Side-chain changes in a minibinder against a Bacillota nucleotidyltransferase domain

The target was a nucleotidyltransferase domain-containing protein from Bacillota, possibly a single domain of it. The site was an exposed β-strand and its flanking helices, approached by a 92-residue minibinder.

Target sequence: MLKKINFQNRKIDLLLMDLEKRLKNIYGEKLKKILLYGSYARGDNDEESDLDIMLLLDMDEEEIKRKQGRLLDVVVDLTTQYGIVLSIIENNYDHFYEWAEVLPFFANIKREGIDIYG

Starting binder: MKKLPSLKLTRKDKKKGITIKTKASYDPEKQILMIEQNITRKKDGKESKTFMPMYIGLKGVKKEKKKKDNLNGITIFAKRTIDKLLRASLSV

In the starting model, the binder's fourth strand paired with target residues Leu86 to Glu90. Every structure here, and every gain, loss or tie, is a computational estimate rather than a measurement. Each mutant was compared with the best design so far, called the parent sequence. Substituted residues are always the binder's, and the partners they touch are the target's.

1. The first mutant put asparagine in place of Pro53, which packed on target Ile64 and Glu90 and shared a backbone hydrogen bond with Glu90, and isoleucine in place of Leu71, which had no steady contact. It scored below the parent. Asn53 kept the backbone bond and added another hydrogen bond to Glu90, but both it and binder Phe51 lost contact with Ile64. That lost nonpolar packing may have outweighed the new bond.

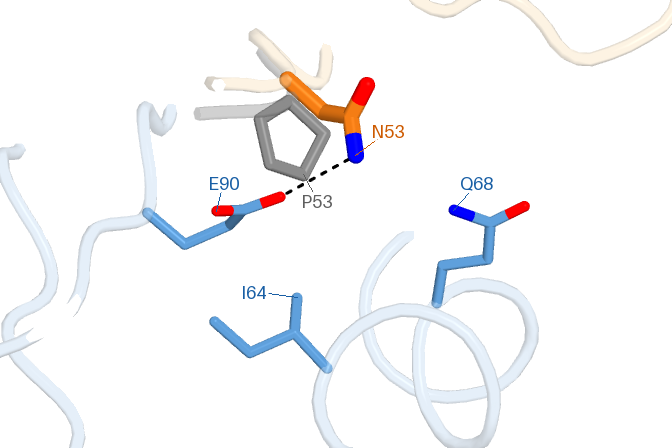
Asparagine in place of Pro53 near target Ile64, Gln68 and Glu90, with the old side chain gray, the new one orange and target residues blue. The close-ups each come from a single predicted structure, whose polar contacts are dashed; the discussion ignores those that don't recur across predictions.

2. Isoleucine went in place of Met52, which touched target Ile89, Asn91 and Phe106, with glutamate in place of Lys68 and methionine in place of Lys84, both lacking steady contacts. Predicted binding was reduced. The binder shifted, and Ile52 touched only Ile89. A shorter, branched side chain plausibly could not reach as far as methionine, though its effect was not isolated.

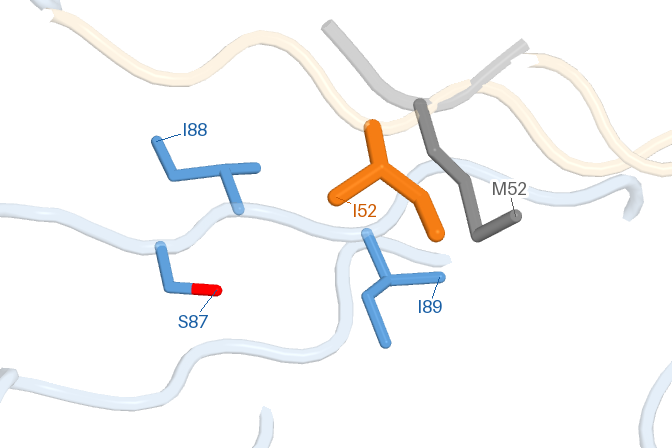
Isoleucine in place of Met52 by target Ser87, Ile88 and Ile89, with the old binder laid onto the new pose.

3. Asparagine in place of Pro53, the partner of target Ile64 and Glu90, was combined with phenylalanine in place of Glu64, which made no lasting contact. The pair was predicted to impair binding. Asn53 now packed on target Leu72 and bonded to the backbone of Ile88 instead of Glu90, suggesting that the paired strands had slipped out of register. Binder Phe64 found no partner.

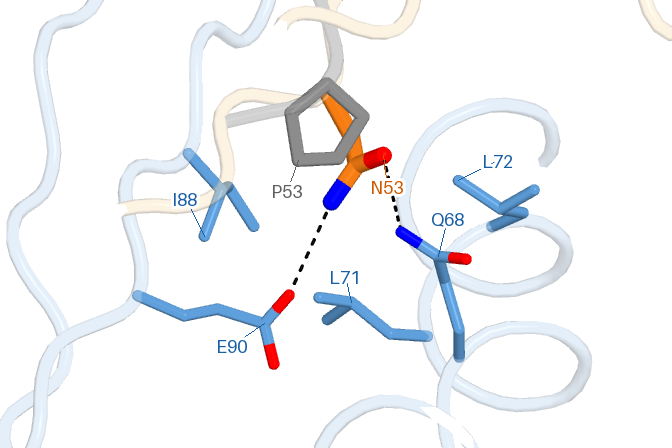
Asparagine in place of Pro53 near target Leu72, Ile88 and Glu90, with the old binder overlaid on the new pose.

4. This mutant had arginine in place of Lys16, which touched target Val102, arginine in place of Pro53, against Ile64 and Glu90, and alanine in place of Leu58, against Val85. It scored far below the parent. Arg16 moved to target Pro104, Arg53 bonded to Gln68 but lost the backbone link to Glu90, and Ala58 had no steady partner. Loosening the strand at both ends probably contributed.

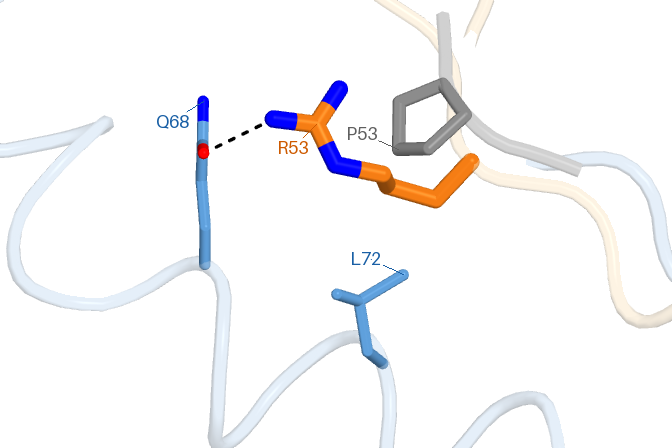
Arginine in place of Pro53 near target Gln68 and Leu72, with the old binder overlaid on the new pose.

5. Leucine in place of Ile18, which rested on target Val102, came with arginine in place of Met52, which lay against Ile89, Asn91 and Phe106. The combination was predicted to be severely damaging. No reliable bound arrangement emerged, so new contacts could not be read. A large charged group in a mostly hydrophobic patch was the likelier culprit, but that remained an inference.

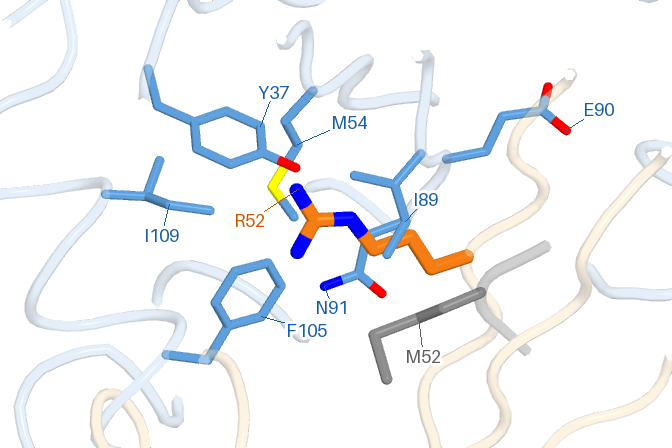
Arginine in place of Met52 near target Ile89, Asn91 and Phe105, with the mutant laid onto the earlier pose.

6. Lysine went in place of Ser48, which hydrogen-bonded to target His95 and Trp99, along with asparagine in place of Pro53, against Ile64 and Glu90, and isoleucine in place of the noncontacting Leu71. Predicted binding was greatly improved, and this became the parent sequence. Lys48 formed a salt bridge with target Glu98, while Asn53 held the Glu90 backbone bond. The binder settled differently, bringing its Lys30 to target Asp73 and Val76 and its Ile32 to Val75. Only Lys48 distinguished this from mutant 1, so it made the difference in this background, probably through charge pairing and the accompanying shift.

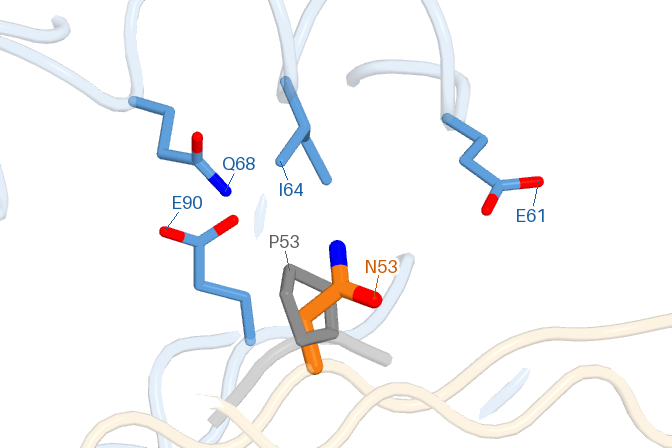
Asparagine in place of Pro53 beside target Glu61, Ile64, Gln68 and Glu90.

7. Next came tyrosine in place of Lys30, which paired with target Asp73 and touched Val76, and methionine in place of Arg41, which packed on Trp99 and Val102. Predicted binding was essentially unchanged, and the parent was kept. Tyr30 hydrogen-bonded to Asp73 and covered Leu72 and Val76, while Met41 retained both contacts. Long neutral side chains could apparently stand in for these charges.

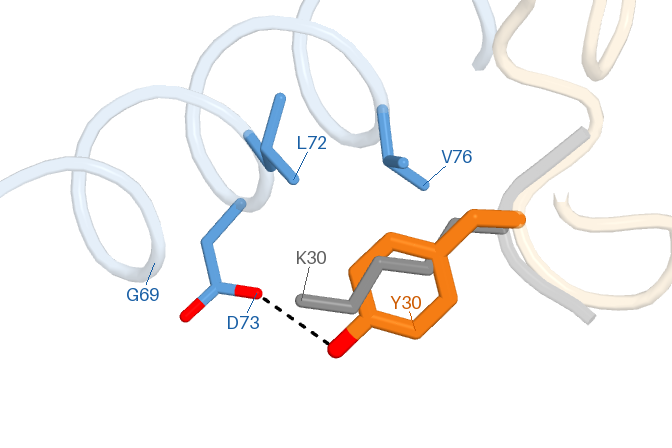
Tyrosine in place of Lys30 near target Leu72, Asp73 and Val76.

8. Tyrosine was put in place of Phe51, whose partners included target Glu61, Ile64 and Asn91. With it came arginine in place of Lys59, whose backbone bonded to Thr79 and Thr80, and tyrosine in place of Lys65, which bonded to the Glu48 backbone. The set was predicted to be tolerated, without displacing the parent. Tyr51 preserved much of the ring packing and bonded to the backbone of target Asn92, while Tyr65 lost its contact. Arg59 kept both bonds, as expected for main-chain interactions.

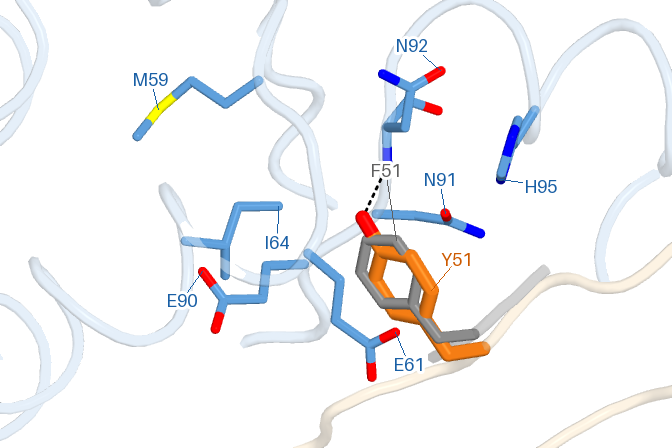
Tyrosine in place of Phe51 among target Glu61, Ile64, Asn91 and Asn92.

9. This mutant carried alanine in place of Asn38, which hydrogen-bonded to target Glu61, alanine in place of Val61, against Ile84 and Val85, and histidine in place of Ala88, against Phe105. It scored about level with the parent, which stayed. Ala38 lost its bond, Ala61 kept both partners, and His88 moved to target Pro104. The surrendered contacts seemed dispensable, or were offset by small gains elsewhere.

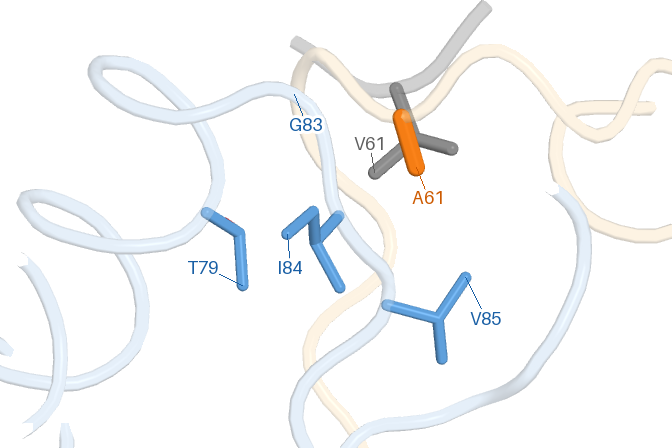
Alanine in place of Val61 by target Thr79, Gly83, Ile84 and Val85.

10. Tyrosine in place of Lys48, the partner of target Glu98, was paired with serine in place of Thr50, which bonded to His95 and packed on His95 and Trp99. Together they were predicted to weaken binding sharply. Tyr48 lay on Trp99 with no salt bridge, and Ser50 only grazed the target. The binder shifted and its Lys30 left target Asp73. Losing either the charge or threonine's methyl group could have unsettled it.

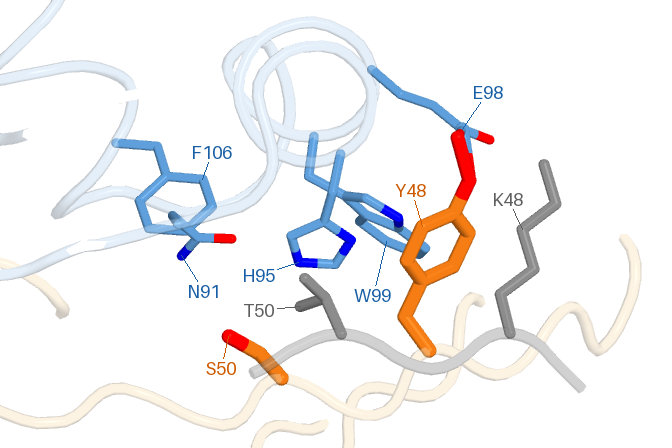
Tyrosine in place of Lys48 and serine in place of Thr50 near target His95, Glu98 and Trp99.

11. The substitutions were phenylalanine in place of Lys48, paired with target Glu98, lysine in place of Phe51, packed around Ile64 and Asn91, and asparagine in place of Gly57, bonded to the Leu86 backbone. Predicted binding was greatly reduced. Phe48 spread over target Asn91, His95, Trp99 and Phe106, Lys51 bonded to the Glu90 backbone, and Asn57 lost contact. The strand appeared to have slid, and the new aromatic packing did not compensate.

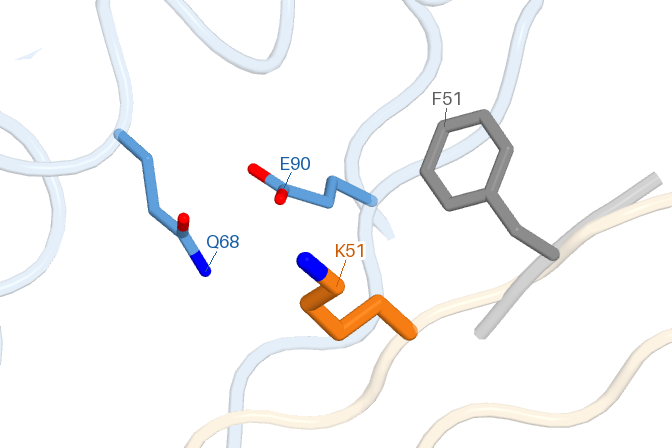
Lysine in place of Phe51 near target Gln68 and Glu90, with the old binder laid onto the new pose.

12. Tyrosine went in place of Asn53, which held target Glu90, and threonine in place of Leu85, which packed on Phe105. This mutant scored well below the parent, by a large margin. Thr85 lost its contact, while Tyr53 bonded to the Ile88 backbone and packed on Gln68, Leu71, Leu72 and Glu90. Those had been the partners of binder Tyr55, so the new ring may have competed for that site and pulled the strand out of register.

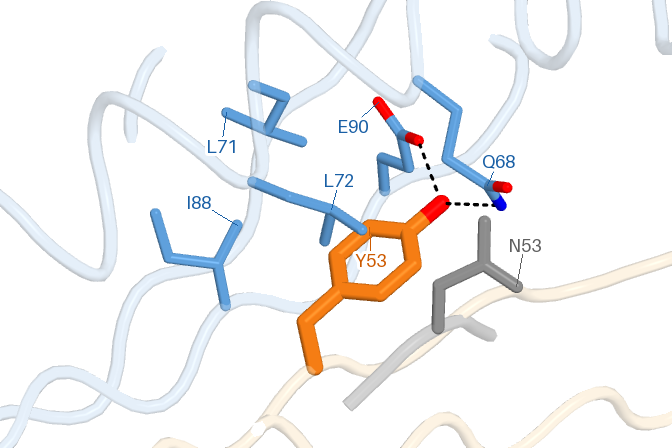
Tyrosine in place of Asn53 near target Gln68, Leu71, Leu72, Ile88 and Glu90, with the old binder overlaid on the new pose.

13. Tryptophan in place of Glu36, which just brushed target Gln68, accompanied phenylalanine in place of Met54, which packed on Ile89. The predicted effect was neutral, so neither was carried forward. Trp36 still hardly reached Gln68, and Phe54 added Ser87 to the Ile89 contact. There seemed to be room for bulk here, but little reward for it.

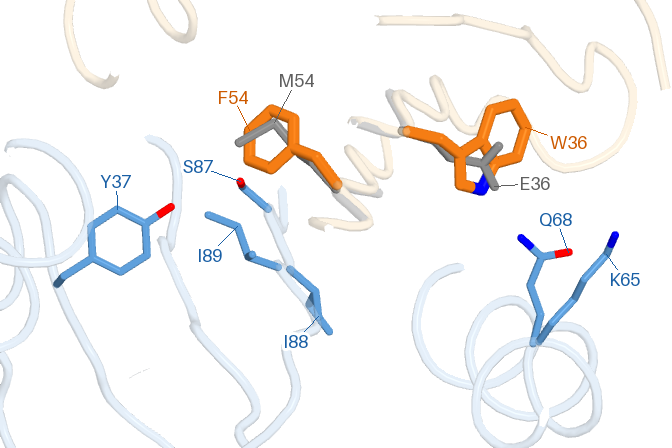
Tryptophan in place of Glu36 and phenylalanine in place of Met54 near target Gln68, Ser87 and Ile89.

14. Leucine was placed at binder position 55 in place of Tyr55, which touched target Gln68, Leu71, Leu72 and Glu90 and bonded to the Ile88 backbone. Phenylalanine went in place of Glu64, which sat near target Glu48. The pair was predicted to be advantageous and became the new parent sequence. Leu55 kept everything except Gln68, which binder Met34 took up. Phe64 packed on target Val85, and the acid-to-acid approach disappeared. Either change could have helped, although Phe64 had found no partner in mutant 3, so its value probably depended on the pose.

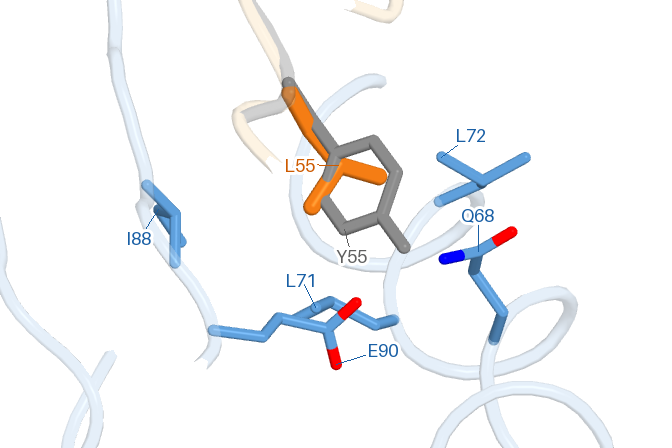
Leucine in place of Tyr55 among target Gln68, Leu71, Leu72, Ile88 and Glu90.

15. This mutant had glutamate in place of Lys16, which skimmed target Val102 and Pro104, proline in place of Leu55, which packed on Leu71 and Leu72 and bonded to the Ile88 backbone, and asparagine in place of Lys63, paired with Glu48. It was predicted to impair binding severely. The binder shifted, Pro55 moved to target Val75, Val85 and Leu86, and the Ile88 bond and Glu48 salt bridge vanished. Proline has no backbone NH to donate, which likely disrupted the strand pairing.

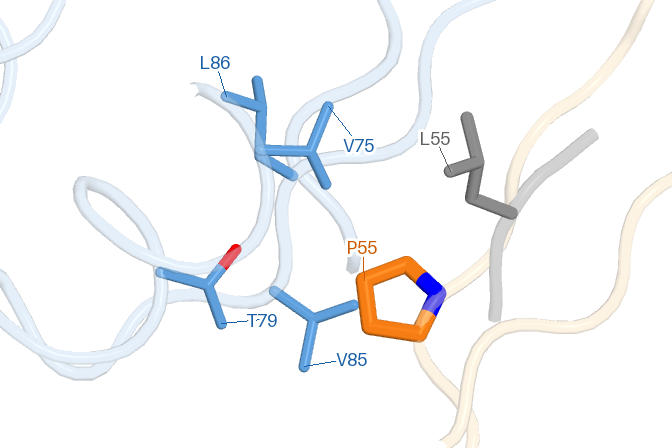
Proline in place of Leu55 near target Val75, Val85 and Leu86, with the old binder laid onto the new pose.

16. Phenylalanine in place of the noncontacting Met1 came with glutamate in place of Met52, against target Ile89, Phe105 and Phe106, and threonine in place of Lys59, backbone-bonded to Thr79 and Thr80. The mutant scored below the parent. Phe1 reached target Leu72, Thr59 kept its bonds and added Val76, and Glu52 retained all three neighbors. Contacts alone did not explain the drop, but burying a carboxylate among hydrophobic side chains is usually costly.

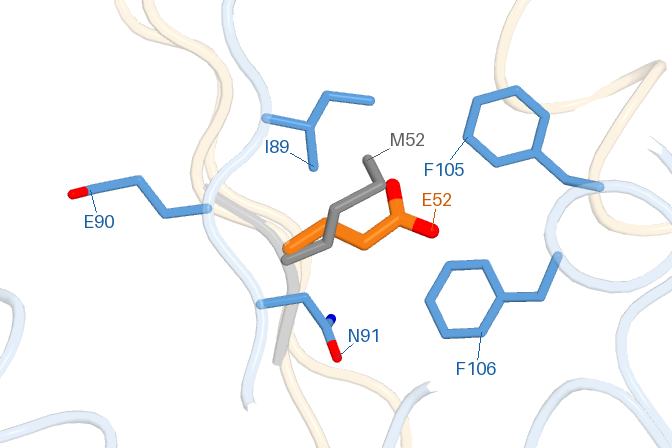
Glutamate in place of Met52 beside target Ile89, Phe105 and Phe106.

17. Valine went in place of Arg41, which lay across target Trp99 and Val102, and isoleucine in place of Val61, which touched Gly83, Ile84 and Val85. Predicted binding was strongly reduced. Val41 reached only Trp99, while Ile61 added target Thr79 as binder Lys59 lost its bond to that residue. Shorter reach at position 41 or crowding at 61 may have contributed, though such modest changes did not clearly explain so large a fall.

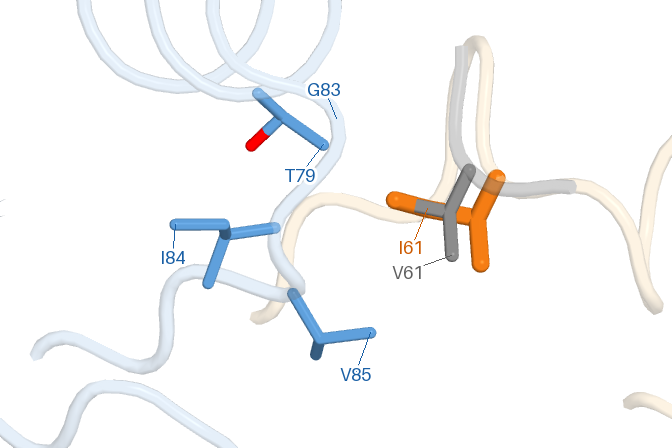
Isoleucine in place of Val61 beside target Thr79, Gly83, Ile84 and Val85.

The best design overall was mutant 14, which scored far above the start and had a confidently predicted interface. It carried Lys48, Asn53 and Ile71 from mutant 6, plus Leu55 and Phe64.

Final binder: MKKLPSLKLTRKDKKKGITIKTKASYDPEKQILMIEQNITRKKDGKEKKTFMNMLIGLKGVKKFKKKKDNINGITIFAKRTIDKLLRASLSV

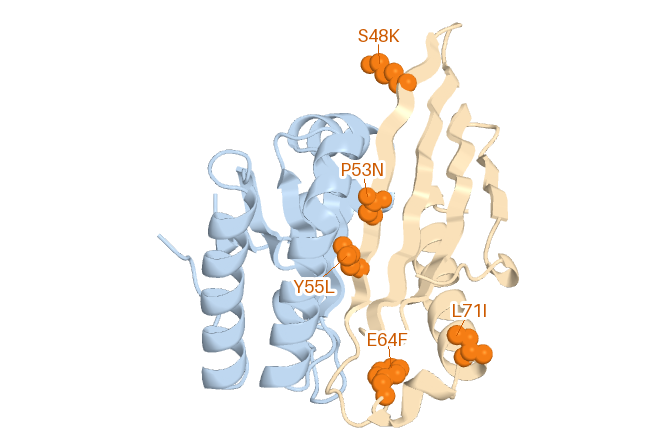
The final complex, with the target pale blue, the binder pale orange and side chains differing from the start as orange spheres.

The predictions favored a binder strand held in register, with its positions 53, 55 and 57 bonded to the backbones of target Glu90, Ile88 and Leu86. Along it, they favored lysine at 48 for target Glu98, threonine at 50 for His95 and Trp99, an aromatic ring at 51 for Ile64, and methionine at 52 for Ile89, Phe105 and Phe106. A compact residue suited binder position 53, and leucine suited 55, against target Leu71 and Leu72.

Around the strand, the models preferred a long side chain at binder position 41 over target Trp99 and Val102, lysine or tyrosine at 30 by Asp73, and nonpolar cover for Val85, with a small residue at binder position 61. They disfavored charge or shortening at binder position 52, aromatics at 48, bulk at 53 and proline at 55, although each was tried only alongside other substitutions. Extra contacts rarely paid when the strand pairing slipped to make them.